The target is the bacterial sulfur carrier protein ThiS.

Target sequence: MQVEINGLKQEILPNSNVLQLLQQFEIAAEGIAVEINLTVIDRQAYDATVLQDGDTVEIIRFIGGGK

Starting nanobody (VHH), numbered sequentially along the chain: QVQLVESGGGLVQAGGSLRLSCAASGSISRIVRMGWYRQAPGKERELVAAINHNGSTKYADSVKGRFTISRDNAKNTVYLQMNSLKPEDTAVYYCNFGIGPPGSLIPIAEGYWGKGTPVTVSS

Here is the predicted structure of the unmutated complex.
């Protein structure tokens, strides 16, 4: 299935959750924010949040500025 | 290395308007998202408005219909038009950019914060 991640079209495994998405791209969960359709996904909800075809995802690592 | 510079804050009477600007400079490759947050004394920083690369927007419920986020991609600049201001809008406003590396195989972006611009709305 196809999603946009940080403005790039990506093919991911169907029924992937946020945790599996991060694992597919070898992205560590520390120090990041994940948004789906501009809604922030809490870290505790990663394994329960399933991506849908056409979703827009932002995965952003904050350096030095995050509270 | 990226620097964010906010401008346009200040003191304004209730019912008035302000327009905030935030420009990114430095090694700007690909901006994936821009946003405005605010923090009032004694409160947590909260999202005000965000706009992603495809132009989709999100607003906090408290500002819907009064505030408008917009951008100028040629200038790497995000704007916040704040109309019908209320004393409850008094806060320091921060811009935030997510910037992706060029040509990366890993779809991750770096987040940057501005220094903040104070907005005071008097009654």
């Amino acid at each position: 299935m196809q999603v946009e991640i940080n403005g790039l079209k990506q093919e991911i495994l169907p029924n992937s959750n946020v945790l599996q998405l991060l694992q597919q791209f070898e992205i560590a969960a520390e120090g990041i924010a994940v948004e789906i359709n501009l809604t922030v996904i809490d870290r505790q909800a990663y394994d329960a949040t399933v991506l849908q075809d056409g979703d827009t995802v932002e995965i952003i690592r904050f350096i030095g500025g995050g509270k | 290395q990226v620097q964010l510079v906010e401008s346009g804050g200040g003191l304004v009477q209730a019912g008035g308007s302000l327009r905030l600007s935030c420009a990114a400079s430095g090694s700007i490759s690909r901006i994936v998202r821009m946003g405005w947050y605010r923090q009032a004394p004694g409160k947590e920083r909260e999202l005000v408005a965000a706009i992603n690369h495809n132009g989709s927007t999100k607003y906090a419920d408290s500002v819907k219909g009064r505030f408008t986020i917009s951008r100028d991609n040629a200038k790497n600049t995000v704007y916040l038009q704040m109309n019908s201001l209320k004393p409850e809008d008094t806060a320091v406003y921060y811009c935030n950019f997510g910037i992706g590396p060029p040509g990366s195989l890993i779809p991750i972006a770096e987040g940057y914060w501005g220094k903040g611009t104070p907005v005071t709305v008097s009654s």

Every structure and effect described here is predicted, and nothing rests on measured binding.

## Round 1

What R30→Q/I106→W/E110→Y/G111→V does is reduce predicted binding. In the starting design, the current lead, R30 in CDR1 hydrogen-bonds to the backbone of target N6 and rests against target L8. In CDR3, I106 contacts target I27, E110 only grazes the target, and G111 forms a backbone hydrogen bond with target R61. The variant cannot be placed reliably, so crowding by the larger CDR3 side chains is only a possibility.

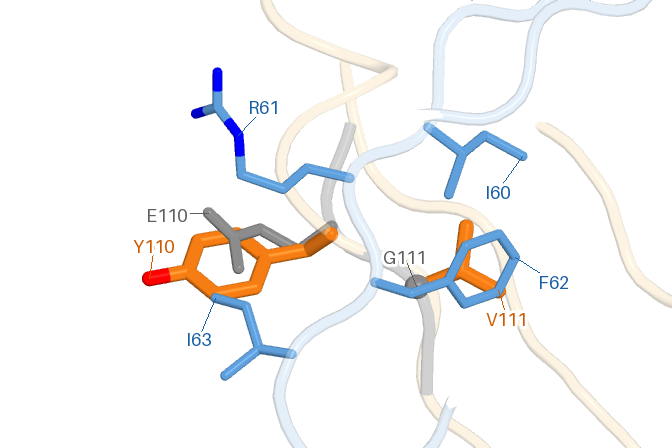
G111→V and E110→Y, laid onto the earlier pose near target I60, R61, F62 and I63, with old side chains gray, new ones orange and target residues blue. These views use one predicted model apiece and draw its polar contacts as dashes; a bond that most other predictions lack is treated as absent in the text.

## Round 2

Set N54→R/P107→F against the current lead, and predicted binding is about a tie. In CDR2, N54 hardly reaches the target, whereas arginine forms a salt bridge with target E4. F107 keeps proline's backbone hydrogen bond to target N6 but loses its packing against target I5 and F25. Gain and loss may cancel, and neither substitution is kept.

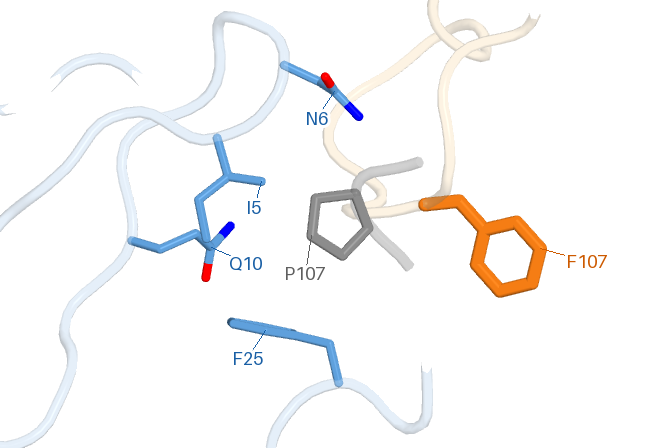
P107→F with target I5, N6, Q10 and F25.

## Round 3

E110→D/G111→S renders the binder no more or less sticky in the prediction. The shorter D110 makes a salt bridge with target R61 and touches target I63, while S111 preserves glycine's backbone bond to R61. Framework residue W113, however, loses contact with target F62. A new charge pair is evidently no guarantee of a net gain, and the lead is unchanged.

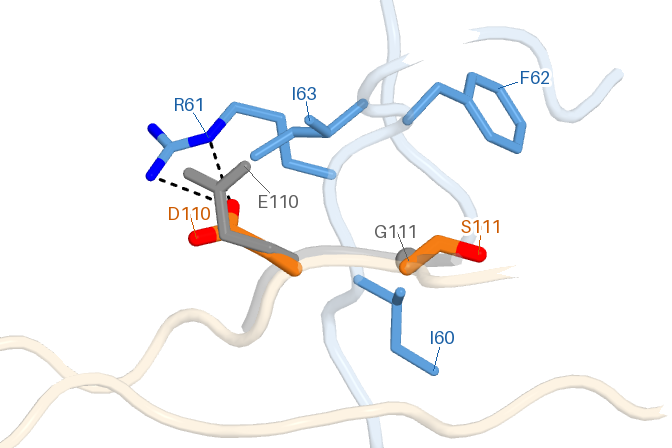
G111→S and E110→D with target I60, R61, F62 and I63.

## Round 4

Next comes E110→D/G111→D, which is predicted to bind more weakly than the current lead and is dropped. It differs from the previous variant only at position 111, so aspartate is less well tolerated there than serine. Adjacent negative charges might disturb the backbone that meets target R61, but the pose is too uncertain to tell.

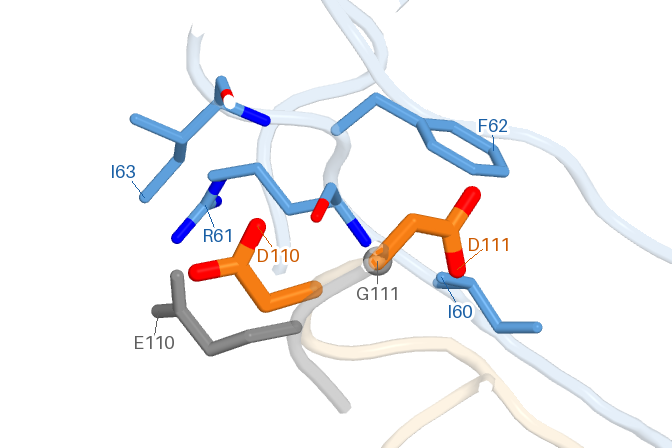
G111→D and E110→D, laid onto the earlier pose near target I60, R61, F62 and I63.

## Round 5

The N52→Q/A109→D variant may well bind less tightly than the current lead, according to the prediction, and is set aside. In the lead, N52 of CDR2 lies against target L38, and A109 pairs its backbone with target strand residues I59 and R61. A charged side chain could be awkward in such a close pairing, but no dependable pose emerges and neither substitution can be singled out.

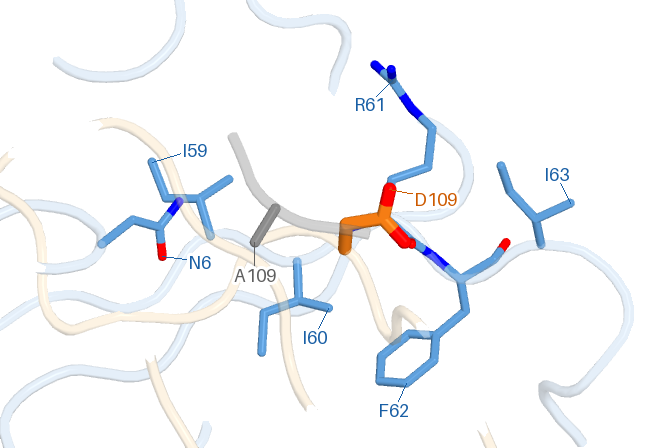
A109→D, laid onto the earlier pose near target N6, I59, I60 and R61.

## Round 6

The model suggests that N52→S/K58→G loosens binding, so the lead stands. Both original CDR2 residues pack against target loop residue L38, and K58 also hydrogen-bonds to target T39. The variant has no trustworthy pose, but trimming both side chains probably removes cover from that hydrophobic leucine.

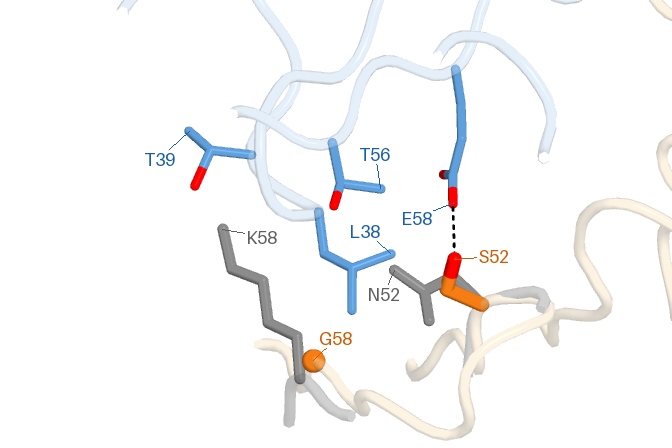
N52→S and K58→G with target L38, T39, T56 and E58.

## Round 7

The effect of N54→S/G98→Y/S104→P/I108→P is to boost predicted binding, and this variant becomes the current lead. In CDR3, I108 touched target I59 and R61, whereas proline also reaches target I27, I32 and I60, and its ring may steady the loop. Y98 lays an aromatic ring on target I60, which glycine scarcely approached. Positions 54 and 104 remain peripheral.

Elsewhere, P107 leaves target I5 and F25, which I106 now covers, and K58 hydrogen-bonds to the backbone of target L38 instead of to T39. Broader hydrophobic packing plausibly explains the gain, though the credit belongs to the set as a whole.

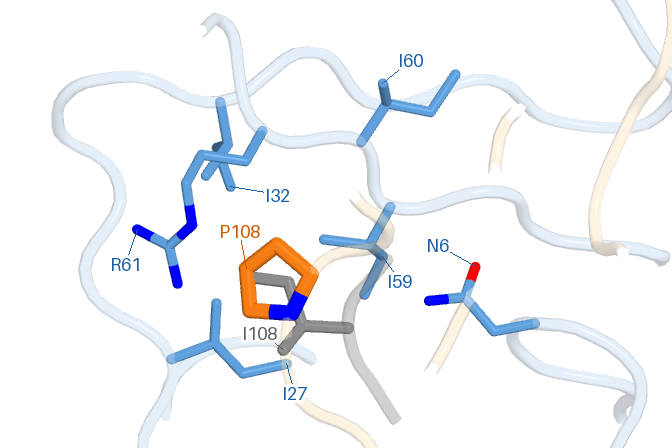
I108→P with target I27, I32, I59, I60 and R61.

## Round 8

Between I106→M/P108→R and the current lead, the predicted advantage goes to the lead by a wide margin. I106 sits against target I5, Q10 and helix residue F25, and P108 nestles among isoleucines. The variant's placement is uncertain, but a long, charged arginine seems ill suited to that greasy patch beside target R61. The more flexible methionine may contribute too.

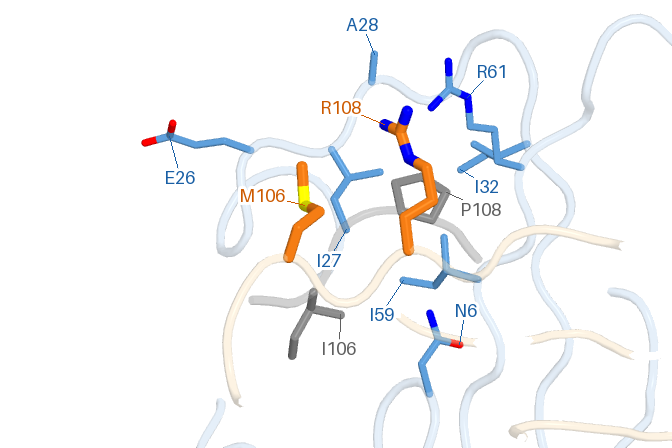
P108→R and I106→M with target I27, I32, I59 and R61.

## Round 9

A109→D/G111→P leaves the binder less sticky in the prediction and is not kept. D109 retains the backbone bond to target R61 but loses the one to I59, and neighboring P108 slips off both residues. Position 111 has no steady contact in this lead or in the variant. The loop seems to be peeling from the target strand, whether through the added charge, proline's backbone constraint or both.

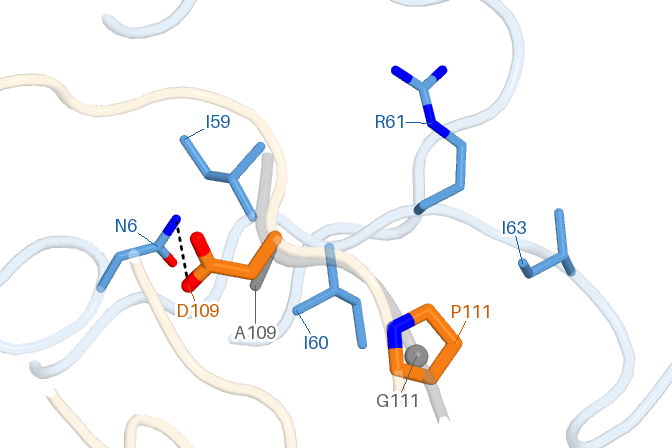
A109→D and G111→P with target N6, I59, I60, R61 and I63.

## Round 10

With K58→L/A109→Q, the binder is predicted to bind far more weakly than the current lead, which stays. Leucine cannot supply lysine's hydrogen bond to the backbone of target L38, and glutamine adds bulk where A109 pairs with the target strand. Either could matter, but the model finds no reliable arrangement to inspect.

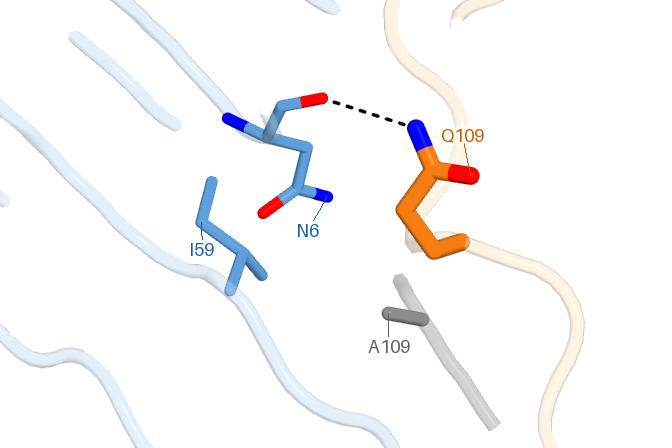
A109→Q with target N6 and I59.

## Round 11

The H53→S/P107→V variant is expected to bind much more tightly, and it becomes the current lead. H53 in CDR2 hydrogen-bonded to target E4 and packed against G7, while serine barely reaches either. V107 keeps the backbone bond to target N6.

The gains appear among their neighbors. N52 now packs against target E58, S54 takes over from N52 in hydrogen-bonding to target T56, and I106 adds target L8. A smaller residue at 53 and a freer backbone at 107 may let the loops settle better, although the contacts only partly explain so large a gain.

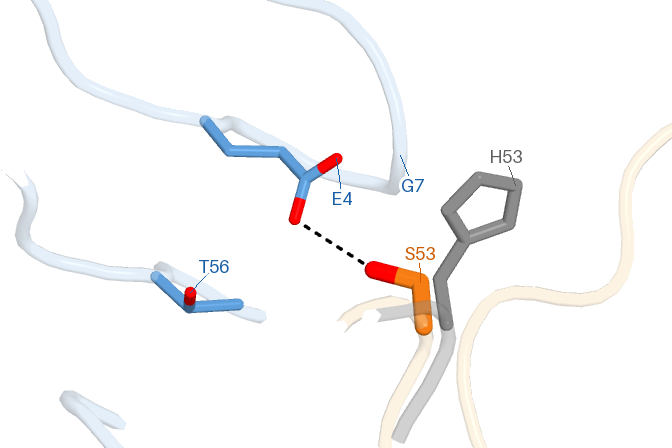
H53→S with target E4, G7 and T56.

## Round 12

The modeled complex suggests that R30→Q/N52→D/S54→H/K58→R greatly loosens binding, and the lead is retained. Q30 gives up arginine's hold on target N6, G7 and L8. N52 hydrogen-bonded to target E58, but aspartate puts a like charge beside it, probably a costly exchange. H54 trades a hydrogen bond with target T56 for one with E4, and R58 shifts its bond from the backbone of target L38 to T39. These new bonds evidently do not compensate.

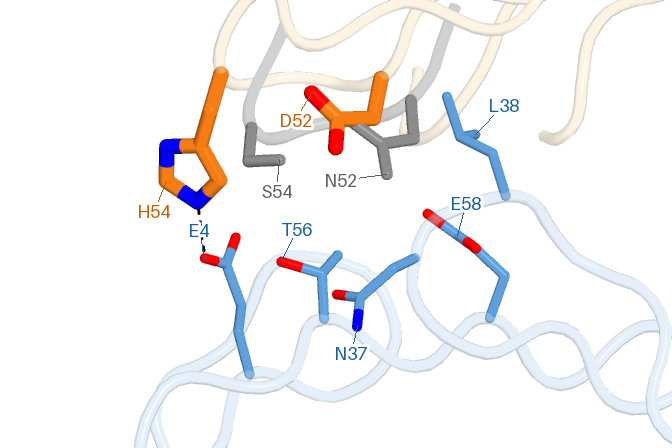
N52→D and S54→H with target E4, N37, L38, T56 and E58.

## Round 13

What S54→T/Y98→N/P104→M/I106→L does is sharply reduce predicted binding, so it is discarded. T54 loses the hydrogen bond to target T56, and nearby N52 lets go of target E58. N98 still touches target I60, but with a smaller, polar side chain. L106 keeps target I5, Q10 and F25 while losing L8, and position 104 stays marginal. Several modest losses of fit may add up, despite a new salt bridge from R33 in CDR1 to target E58.

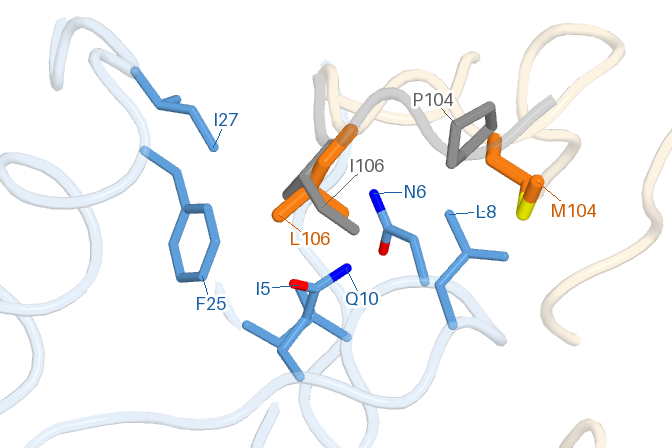
I106→L and P104→M with target I5, L8, Q10 and F25.

## Round 14

For R30→V/R33→H/Y98→F/A109→V, predicted binding strongly favors the current lead, which remains. V30 makes none of arginine's contacts with the target's N6 loop. H33 hydrogen-bonds to target E58 but abandons the salt bridge with target E35 and the packing on L38. F98 adds contacts with target E35 and E58, and V109 keeps its backbone bonds while touching target N6 and I60. The extra packing apparently cannot offset losing both CDR1 arginines along with the CDR2 bonds to target T56 and E58.

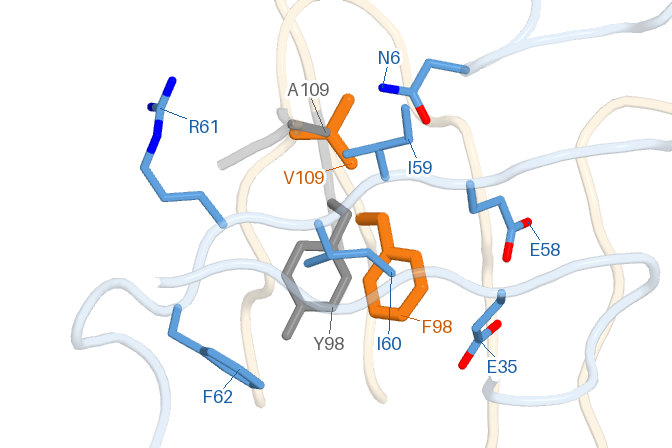
A109→V and Y98→F with target N6, E35, E58, I59, I60 and R61.

## Round 15

S56→T/G100→A makes the binder about as sticky as before in the prediction, and neither substitution is adopted. The added methyl group at CDR2 position 56 packs against target L38, which serine only brushed. Position 100 has no steady contact either way. N52 replaces S54 as the partner of target T56 and loses its packing on target E58, so contacts seem rearranged rather than improved.

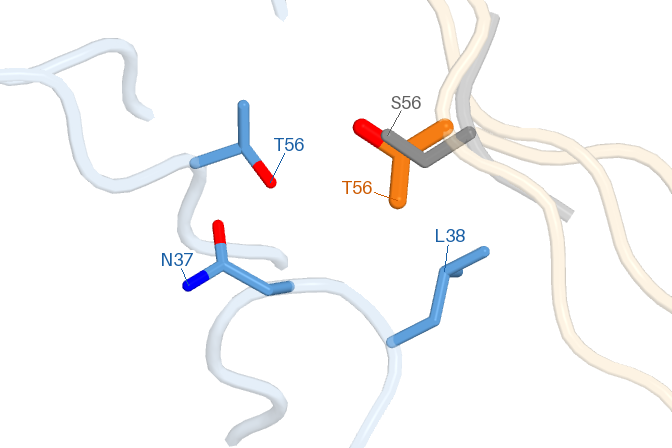
Binder S56→T with target N37, L38 and T56.

## Round 16

Given V32→T/E110→D, the binder is predicted to bind more weakly than the current lead, which stays in place. In CDR1, T32 keeps valine's contact with target N6 and swaps packing on target E58 for a hydrogen bond. D110 keeps the salt bridge that E110 makes with target R61 in this lead, but loses its packing there. R30 also stops packing on target G7, and R33 on target E35 and L38. The new polar contact seems not to repay the lost fit.

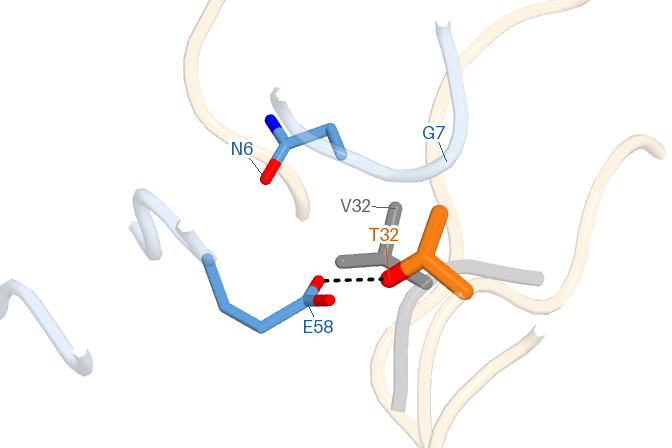
V32→T with target N6, G7 and E58.

## The resulting design

The best design is the round 11 lead, carrying H53→S/N54→S/G98→Y/S104→P/P107→V/I108→P. It is predicted to bind far more strongly than the starting nanobody, with a confidently modeled interface.

Final sequence: QVQLVESGGGLVQAGGSLRLSCAASGSISRIVRMGWYRQAPGKERELVAAINSSGSTKYADSVKGRFTISRDNAKNTVYLQMNSLKPEDTAVYYCNFYIGPPGPLIVPAEGYWGKGTPVTVSS

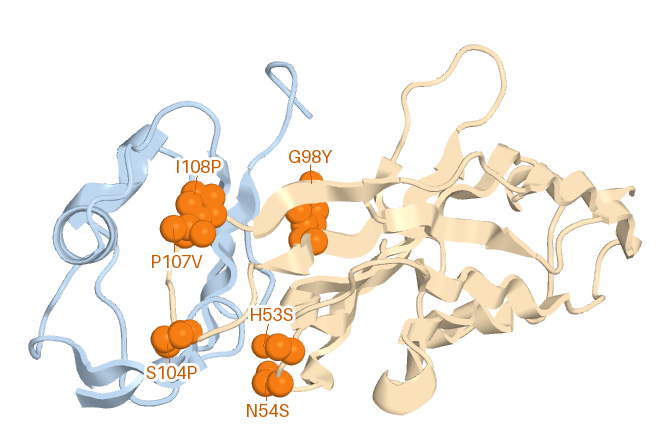
The whole final complex, with the target pale blue, the binder pale orange and side chains that differ from the start as orange spheres.

## What ThiS wants from a binder

Because substitutions came in groups, most single-position preferences are inferences. In CDR3, the predictions favor a backbone paired with target I59 and R61 through a small alanine at 109. Hydrophobic side chains flank it: proline at 108 among the target's isoleucines, isoleucine at 106 against target I5, L8 and F25, and tyrosine at 98 over target I60. V107 holds target N6 through its backbone, and E110 pairs with target R61.

In CDR1, they favor arginines at 30 and 33, for the backbone of target N6 and the charge of target E35, with valine at 32. In CDR2, they favor a neutral asparagine at 52 beside target E58, small serines at 53 and 54, and lysine at 58 against target L38.

The predictions argue against larger or charged residues at 109, arginine at 108, aspartate at 111, an acid facing target E58, and trading established packing for an isolated polar contact.